The target is an immunity protein 45 domain-containing protein from Hyphomicrobiales, a group of bacteria; the sequence shown may be only one domain of it. Immunity proteins generally protect bacteria from toxins.

Target sequence: MSLIRLADWPDSMIYTGMRLRFPAILPYEDWVEFMLVVIPDQENALLVATGYKAGRIPQVLPPDAGPTGAVSCKWLMENWTKWVFPSTPPEQVWVVPAADPPSAAQ

The binder is a nanobody, a single antibody domain that grips mainly with three loops, CDR1, CDR2 and CDR3.

Starting binder sequence: EVQLVESGGGQVETGGSLRLSCQASGSFANPNATAWFRQRPGKEREFVATIYTDDGSTTYGSSVKGRFTISRDNAKSTVYLQMNSLKPEDTAVYYCYAVKGPLGSWGQGTQVTVSS

A model of the two together, with the target as the first chain:
């Protein structure tokens, strides 16, 4: 399954449930996914979706990143190293869309 | 289920033209945006063009700007890629991709071959 880089994402926004996949370093595995979520008081945050650190929230994003439930791709490209993950340039980030709803049992 | 169906690929001589179509159904019939990507032999998929459904604004990759035009027929839920002044380096599998909120979907791809 082919992914699309953040820099080439066709929409202007990333929505809740989507993940940002990128190469990482300790304490994370070689690759990590951060998922966009909404936390109390209607704030956008990034939740670790993979690996040993899964379930933790390393970052709450400022209102400048976008309205509740959506974050601007432009903001992410411009603010990635300050706000999200300084070890990885934003050009190495891939977008993982939300999964389709699961189908009924087999 | 939602589907994207591409058509219009084929073989054409250098300098020629082709028009690709991407017909969408289901929830992707009214997407936020539709894009074309292509995969040239031995290369990664690369961005070609995007059109936004709401305002019709477009963006283009630098290698195709001025030669390719993306457009949309809202009544038919179909996005087109008009490719003019084709060159051998445009030989690739062309894929459409549609975005609806947090969801995205690829078409199956259509081969374009530009001969000398």
């Amino acid at each position: 399954m082919s992914l699309i880089r953040l820099a080439d994402w066709p929409d202007s926004m990333i929505y809740t449930g989507m993940r940002l996949r990128f190469p990482a370093i300790l304490p994370y595995e070689d690759w990590v996914e951060f998922m966009l979520v909404v936390i109390p008081d209607q704030e956008n945050a990034l939740l670790v979706a993979t690996g040993y650190k899964a379930g933790r929230i390393p970052q709450v994003l400022p209102p400048d990143a976008g309205p509740t439930g959506a974050v601007s791709c432009k903001w992410l490209m411009e603010n990635w190293t300050k706000w999200v993950f300084p070890s990885t340039p934003p050009e190495q980030v891939w977008v993982v869309p939300a999964a389709d709803p699961p189908s009924a049992a087999q | 289920e939602v589907q994207l169906v591409e058509s219009g690929g084929g073989q054409v001589e250098t300098g020629g033209s082709l028009r690709l179509s991407c017909q969408a159904s289901g929830s992707f019939a009214n997407p936020n945006a539709t894009a074309w990507f292509r995969q040239r032999p031995g290369k990664e998929r690369e961005f070609v063009a995007t059109i936004y459904t709401d305002d019709g604004s477009t963006t283009y990759g630098s290698s195709v700007k001025g030669r390719f035009t993306i457009s949309r027929d809202n009544a038919k839920s179909t996005v087109y890629l008009q490719m003019n002044s084709l060159k051998p380096e445009d030989t690739a599998v062309y894929y459409c991709y549609a975005v609806k909120g947090p969801l995205g979907s690829w078409g199956q791809g259509t081969q374009v071959t530009v001969s000398s």

Residues are numbered sequentially along each chain, not by an antibody numbering scheme. The site on the target combines loop residues near its start (M1, S2, I4, R5, D8, W9, P10, D11, S12 and T16), strand residues Y15, G17 and M18, and a later loop containing P97, A98, A99 and P101. Much of this surface is greasy, with W9 and P10 prominent, but D8 and D11 are acidic and R5 is basic.

In the starting model, the binder's CDR1 and CDR2 gathered around the target's P10 and D11. Its CDR3 covered I4, W9 and P10 with Y97, and reached Y15, M18 and A98 with P102. Framework residues held the edge: E44 formed a salt bridge with the target's R5, while W106 packed against S2 and I4. No laboratory test stands behind any of this: the structures and the effects on binding are all computed.

Step 1 made two neighboring mutations in the binder's CDR3: G to P at position 101 and P to I at position 102. G101 had only grazed the target's D11, Y15 and M18. P102 had packed on Y15, M18 and A98, and shared a backbone-to-backbone hydrogen bond with A98. Against the best design so far, here the starting one, this pair was predicted to underperform by a wide margin, so it was dropped. The model gave no reliable placement for the new residues. One possible reason is that moving the rigid proline ring changed the loop's shape.

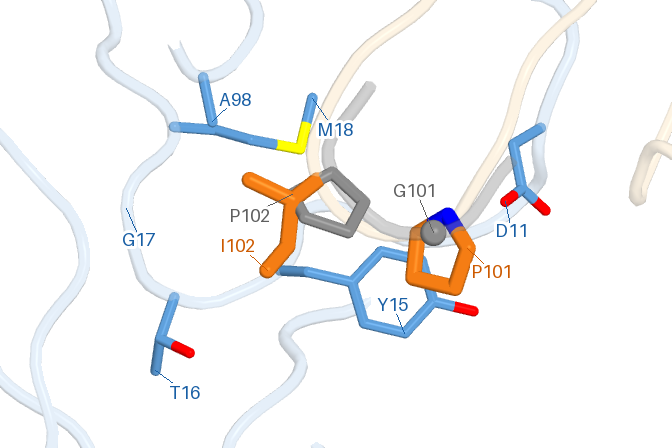
G101P and P102I laid onto the earlier design's pose, near target residues Y15, M18 and A98; old side chains are gray, new ones orange and the target's residues blue. Here and below, any dashes link polar atoms that lie close in one sampled model; only those that persist from model to model count as bonds in the text.

Step 2 carried three mutations: A to S at position 33 in CDR1, Y to F at position 52 in CDR2, and L to Y at position 103 in CDR3. A33 had packed on the target's P10, Y52 had packed on D11 and hydrogen-bonded to P10's backbone, and L103 had rested on A98. Tested for binding, the trio should come out plainly ahead of the best design so far, according to the model, and it became the new best. S33 now hydrogen-bonded to P10's backbone, F52 kept only its packing on D11, and Y103 covered both A98 and P101. P102 lost its packing on Y15. The larger aromatic ring at 103 may have helped, but the three effects can't be separated.

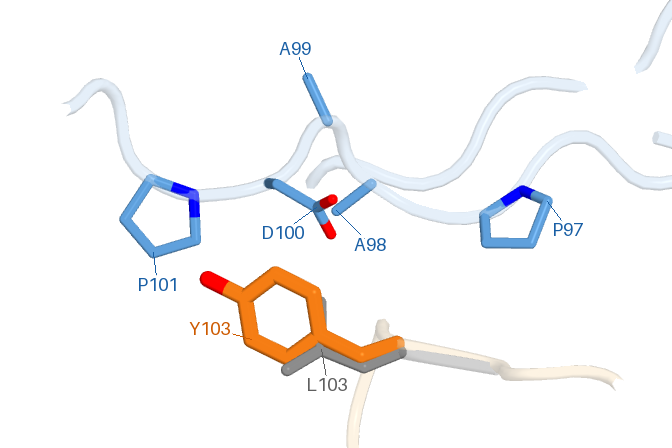
L103Y beside target residues A98 and P101.

Step 3 changed three CDR3 positions: Y to F at position 97, G to S at position 101, and G to R at position 104. Y97 had packed on the target's I4, W9 and P10; G101 had brushed Y15 and M18, and G104 had brushed P97. For binding to the target, the combination was predicted to be strongly detrimental, and it was not kept. There was no dependable pose from which to read new contacts. A long, charged arginine replacing a glycine beside P97 may have been hard to fit, though any of the three could have contributed.

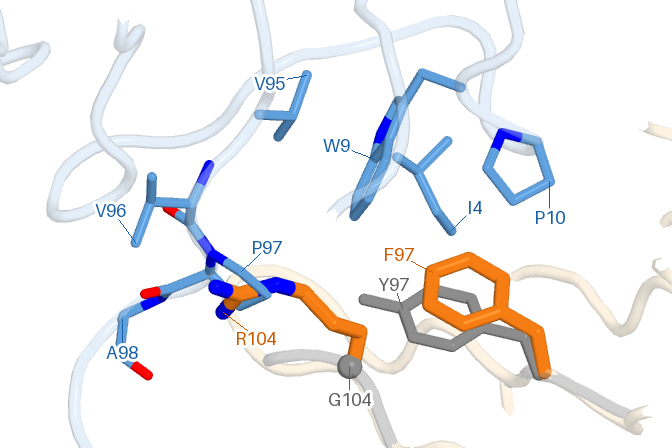
Y97F and G104R laid onto the earlier design's pose, near target residues I4, W9, P10 and P97.

Step 4 paired A to V at position 35 in CDR1 with Y to L at position 97 in CDR3. Both original residues packed on the target's P10, and Y97 also covered I4 and W9. It would seem that this pair leaves predicted affinity for the target much lower, so the best design so far stood. The model could not place either replacement with confidence. Leucine is greasy but lacks tyrosine's flat ring, which may suit W9 and P10 less well; valine's extra bulk could also have mattered.

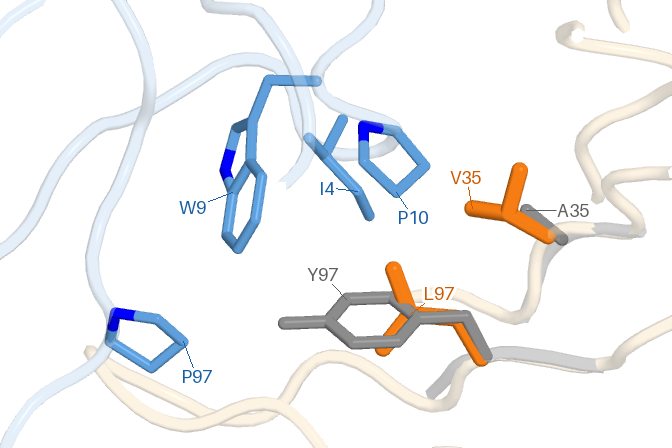
A35V and Y97L laid onto the earlier design's pose, near target residues I4, W9 and P10.

Step 5 touched all three loops: S to K at position 33, T to D at position 50, and Y to H at position 103. S33 had hydrogen-bonded to the backbone of the target's P10, T50 had packed on P10, and Y103 had packed on A98 and P101. Think of this set as a severe predicted downgrade to binding; it was set aside. Its new contacts could not be read reliably. The likely trouble is that K and D brought bulk and charge to places where small, uncharged side chains had met a proline.

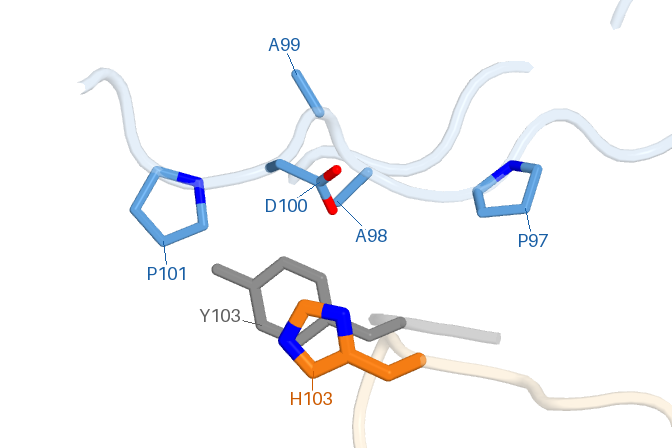
Y103H beside target residues A98 and P101.

Step 6 made two mutations in CDR2: F to Q at position 52 and D to R at position 54. F52 had packed on the target's D11, whereas D54 had no lasting contact. I'd call the pair a clear predicted winner for binding the target, and it replaced the best design so far. Q52 hydrogen-bonded to P10's backbone, while R54 still had no lasting contact. Nearby, N32 gained packing on Y15, S33 on D11, and V99 on Y15. Glutamine's polar side chain plausibly helped by restoring a hydrogen bond that phenylalanine could not make. The contacts don't show what, if anything, R54 added.

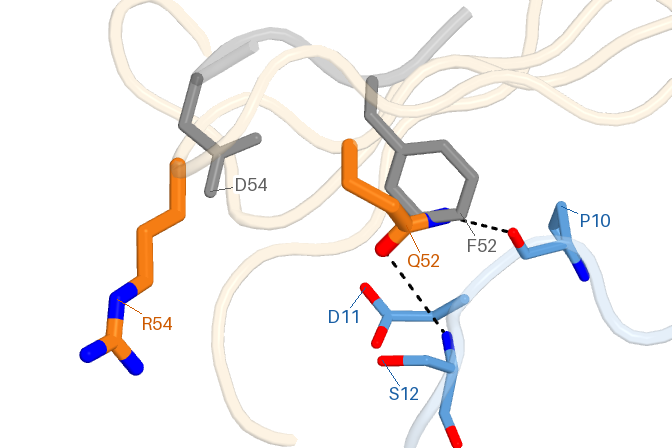
F52Q and D54R near target residues P10 and D11.

Step 7 combined T to V at position 50 in CDR2 with two CDR3 mutations, Y to W at position 97 and P to D at position 102. T50 now hydrogen-bonded to the backbone of the target's P10 as well as packing on it. Y97 covered I4, W9 and P10, and P102 packed on G17 and A98 while keeping its backbone bond to A98. Measured against the best design so far, the set was expected to underperform badly, and it was rejected. No trustworthy pose emerged. Valine cannot replace threonine's side-chain hydrogen bond, and aspartate puts a charge where proline had made greasy contact; either could have hurt.

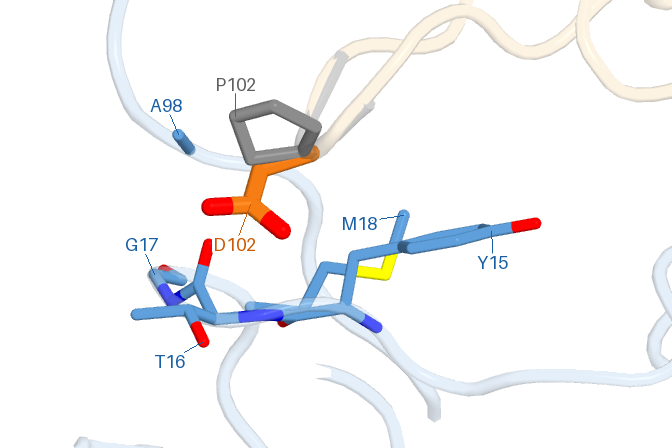
P102D laid onto the earlier design's pose, near target residues G17 and A98.

Step 8 placed S to D at position 33 in CDR1 alongside Y to L at position 97 and V to L at position 99 in CDR3. S33 was now hydrogen-bonded to the target's D11 and packed against it. Y97 sat on I4, W9 and P10, and V99 on W9, D11 and Y15. If tested, this set should come out far behind the best design so far, by the model's estimate, so nothing was carried forward. Its arrangement at the interface stayed unresolved. A likely contributor is repulsion between the binder's new aspartate and the target's D11, both normally negative.

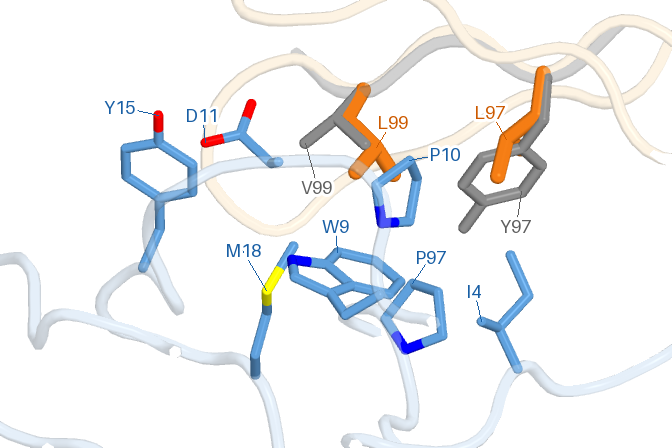
Y97L and V99L laid onto the earlier design's pose, near target residues W9, P10, D11 and Y15.

Step 9 joined A to P at position 35 in CDR1 with G to R at position 101 in CDR3. A35 had packed on the target's P10; G101 had made only slight contact with Y15 and M18. For binding, the pair was predicted to be highly detrimental, leaving the best design unchanged. The model offered no firm picture of either new side chain. Both replacements are larger than the originals, so crowding is a reasonable guess.

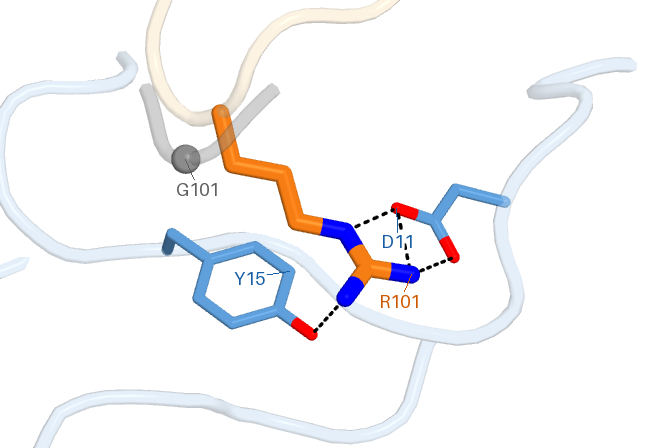
G101R near target residues D11 and Y15.

Step 10 set S to H at position 33 in CDR1 beside Y to V at position 97 in CDR3. S33 had bonded to and packed on the target's D11, while Y97 had covered I4, W9 and P10. It would seem that these two mutations leave modelled affinity much lower, and they were not adopted. Their contacts remained uncertain. Valine is far smaller than tyrosine and has no aromatic ring, so it probably covers less of that greasy patch.

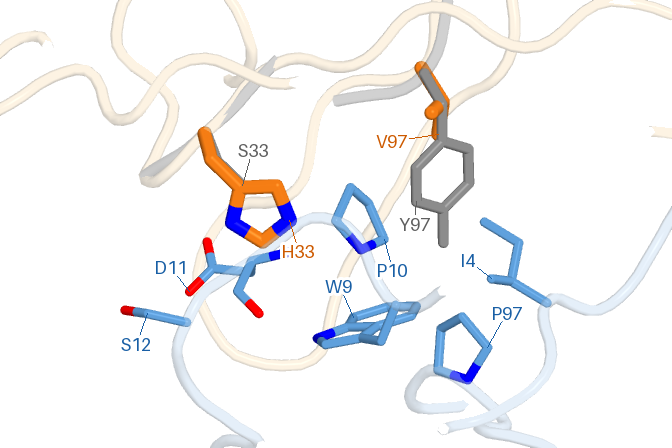
S33H and Y97V laid onto the earlier design's pose, near target residues I4, W9, P10 and D11.

Step 11 exchanged N for Y at position 32 in CDR1 and V for M at position 99 in CDR3. N32 had hydrogen-bonded to the target's Y15 and packed on it; V99 had touched W9, D11 and Y15. Think of this pair as a large predicted downgrade to binding, one that left the best design in place. This time the contacts could be read. Y32 still packed on Y15 but lost the hydrogen bond, and S33 lost its bond to D11. M99 kept all of V99's contacts, and P102 exchanged G17 for Y15 and M18. The lost polar contacts may account for part of the drop, though hardly all of it.

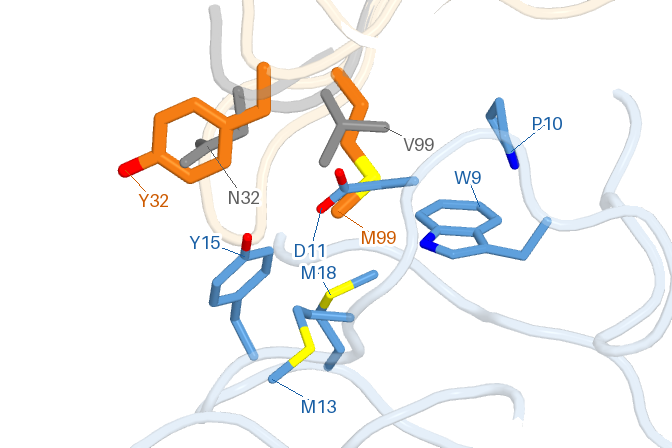
N32Y and V99M near target residues W9, D11 and Y15.

Step 12 returned to three CDR3 positions: Y to F at 97, G to R at 101, and G to N at 104. Y97 had packed on the target's I4, W9 and P10, whereas the two glycines had made only faint contacts. I'd call this set a predicted loser for binding the target, by a plain margin rather than a large one, and it was not kept. F97 held all three of Y97's contacts. R101 packed on Y15 and hydrogen-bonded to G69's backbone, while N104 stayed marginal near W9 and P97. However, P102 lost its packing on G17 and its backbone bond to A98, and Y103 lost A98. The gains around R101 apparently did not repay those losses.

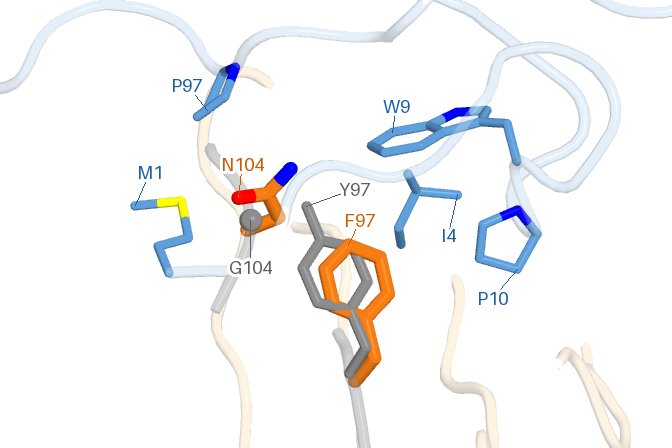
Y97F and G104N near target residues I4, W9, P10 and P97.

Step 13 mutated Q to N at position 52 in CDR2, with Y to I at position 97 and P to M at position 102 in CDR3. Q52 had hydrogen-bonded to P10's backbone on the target, Y97 had covered I4, W9 and P10, and P102 had met G17 and A98. The set was forecast to fall far short of the best design so far, which remained the one to beat. N52 lost lasting contact, and I97 kept only I4. M102 packed on M18 and A98 and retained the backbone bond. New bonds from N32 to D11 and R45 to S2 did not compensate. Shorter or smaller side chains at 52 and 97 probably reached too little of the target.

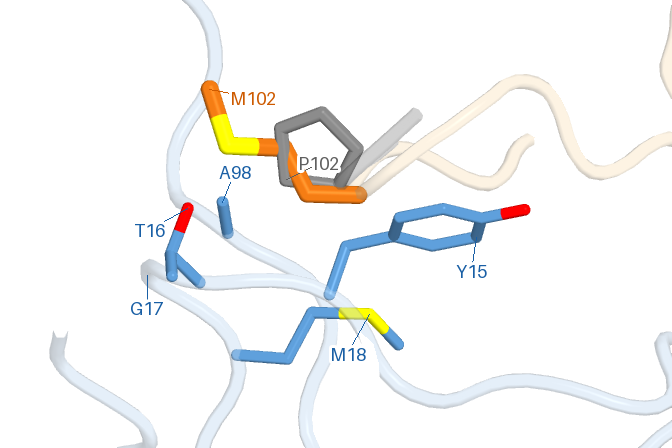
P102M near target residues G17, M18 and A98.

Step 14 combined N to K at position 32 in CDR1 with G to L at position 101 in CDR3. N32 had hydrogen-bonded to and packed on the target's Y15, which G101 had also skimmed along with M18. If tested, the pair should come out well behind the best design so far, the model suggested, so both mutations were discarded. It did not settle on a pose worth interpreting. Both new side chains are bulkier, which may have strained a close fit around Y15.

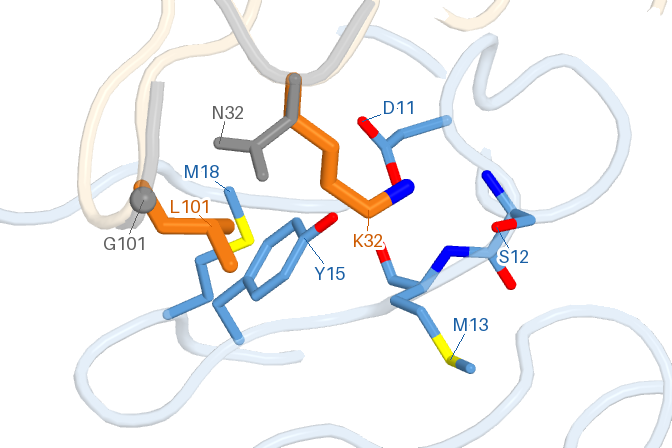
N32K and G101L laid onto the earlier design's pose, near target residues Y15 and M18.

Step 15 tried S to D at position 33 in CDR1 with Y to L at position 103 and G to Y at position 104 in CDR3. S33 had bonded to the target's D11, Y103 had packed on A98 and P101, and G104 had lightly met P97. For binding to the target, the trio was predicted to be severely detrimental, and the best design carried on unchanged. The new contacts were left undefined. Placing another acid near D11 is again a plausible problem, though the other two mutations may share the blame.

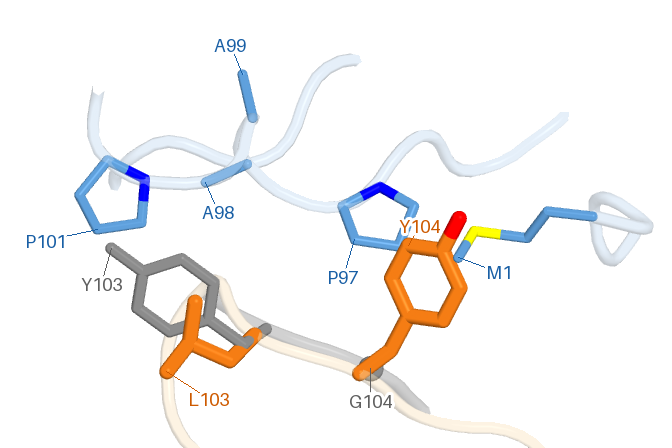
Y103L and G104Y laid onto the earlier design's pose, near target residues P97, A98 and P101.

Step 16 changed one residue in each loop: N to Y at position 32, T to F at position 50, and P to L at position 102. N32 had bonded to the target's Y15, T50 to P10's backbone, and P102 had packed on G17 and A98. It would seem that the set leaves computed affinity far lower, so it was abandoned. None of the three could be placed securely. Phenylalanine lacks the hydroxyl group that gave T50 its side-chain hydrogen bond, one likely cost among several.

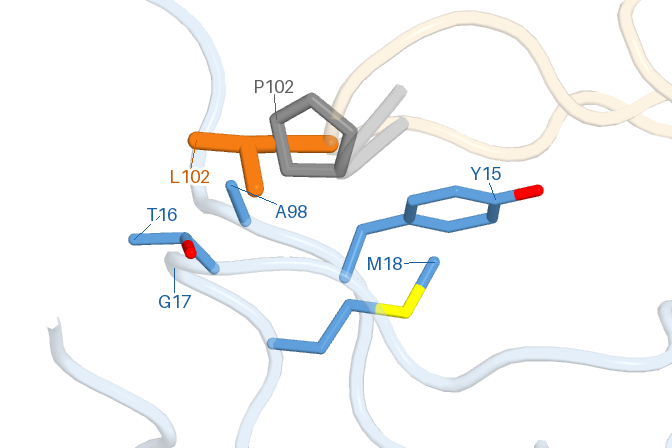
P102L laid onto the earlier design's pose, near target residues G17 and A98.

Step 17 brought together S to E at position 33 in CDR1, and Y to L at position 97 and Y to V at position 103 in CDR3. S33 had contacted the target's D11, Y97 had covered I4, W9 and P10, and Y103 had covered A98 and P101. Think of this trio as a major downgrade to binding, at least in prediction; it went no further. There was no clear interface to inspect. Removing two aromatic rings from a largely greasy contact area probably hurt, as might glutamate's charge near D11.

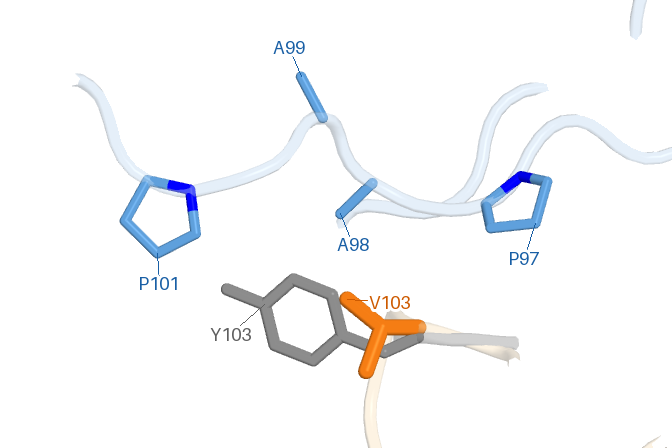
Y103V laid onto the earlier design's pose, near target residues A98 and P101.

Step 18 made the mutations S to F at position 33 in CDR1, with G to S at position 101 and Y to R at position 103 in CDR3. S33 had hydrogen-bonded to the target's D11, G101 had grazed Y15 and M18, and Y103 had packed on A98 and P101. I'd call the set a heavy predicted loser for binding the target, and the best design was retained. Its pose was too uncertain to interpret. Phenylalanine cannot replace serine's side-chain hydrogen bond and is much larger, so it looks poorly matched to D11.

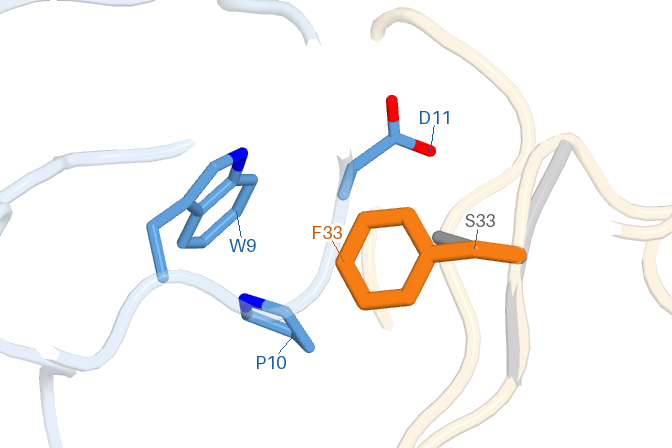
S33F laid onto the earlier design's pose, near target residues P10 and D11.

Step 19 mutated two CDR3 positions, Y to W at 97 and P to N at 102. Y97 had packed on the target's I4, W9 and P10; P102 had packed on G17 and A98 and shared a backbone bond with A98. Compared with the best design so far, the pair was predicted to do much worse, and it was not carried forward. Yet W97 kept all of Y97's contacts and added P97. N102 hydrogen-bonded to T16's backbone, packed on M18 and A98, and preserved the backbone bond. N32 and V99 both lost their packing on Y15, but the contacts alone do not explain so large a drop.

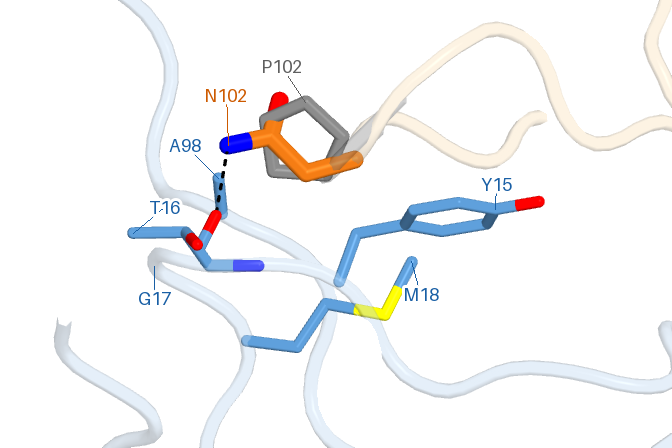
P102N near target residues T16, G17, M18 and A98.

The overall best was therefore the design from step 6, predicted to bind far better than the starting one. It differs by four mutations: A33S, Y52Q, D54R and L103Y.

Best design sequence: EVQLVESGGGQVETGGSLRLSCQASGSFANPNSTAWFRQRPGKEREFVATIQTRDGSTTYGSSVKGRFTISRDNAKSTVYLQMNSLKPEDTAVYYCYAVKGPYGSWGQGTQVTVSS

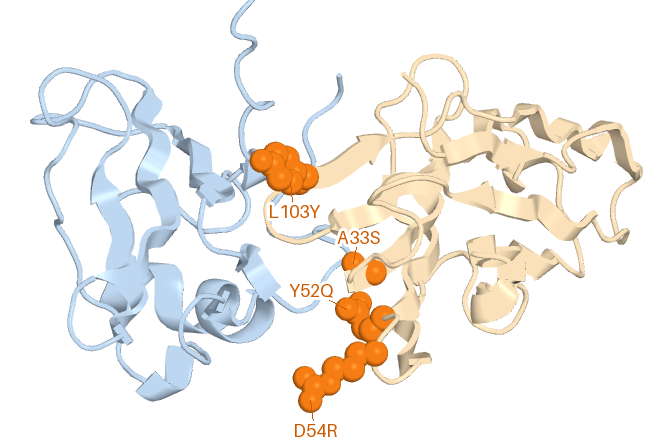
The whole complex, with the target in pale blue, the binder in pale orange, and the side chains that differ from the start as orange spheres.

What does this target want from a binder? The predictions favor an aromatic residue at position 97, lying over I4, W9 and P10, with tyrosine the best choice so far. Phenylalanine and tryptophan could keep those contacts, but their sets still scored worse, so a ring alone is not enough. Tyrosine is also favored at 103, against A98 and P101.

Around P10 and D11, the predictions favor small or modest polar side chains that can hydrogen-bond: serine at 33, threonine at 50 and glutamine at 52. Every larger replacement tried at 33 came in a losing set, whether acidic, basic or aromatic. Asparagine at 32 is favored for its bond to Y15, and small alanine at 35 for its place against P10.

In CDR3, proline at 102 and valine at 99 remain the favored choices. Keeping 102's backbone bond to A98 did not rescue its replacements, and keeping 99's contacts did not rescue methionine. Glycine is favored at 101 and 104, where no added side chain appeared in a winning set. The framework contacts from E44 to R5, and from R45 and W106 to the S2 and I4 area, are worth preserving, although none of those residues was tested.

The things to avoid, then, are bulk or charge at 33, loss of the ring at 97, and side chains added at 101. These remain cautious lessons: every step combined mutations, so no single change was proved helpful or harmful by itself, and the benefit of arginine at 54 is unexplained.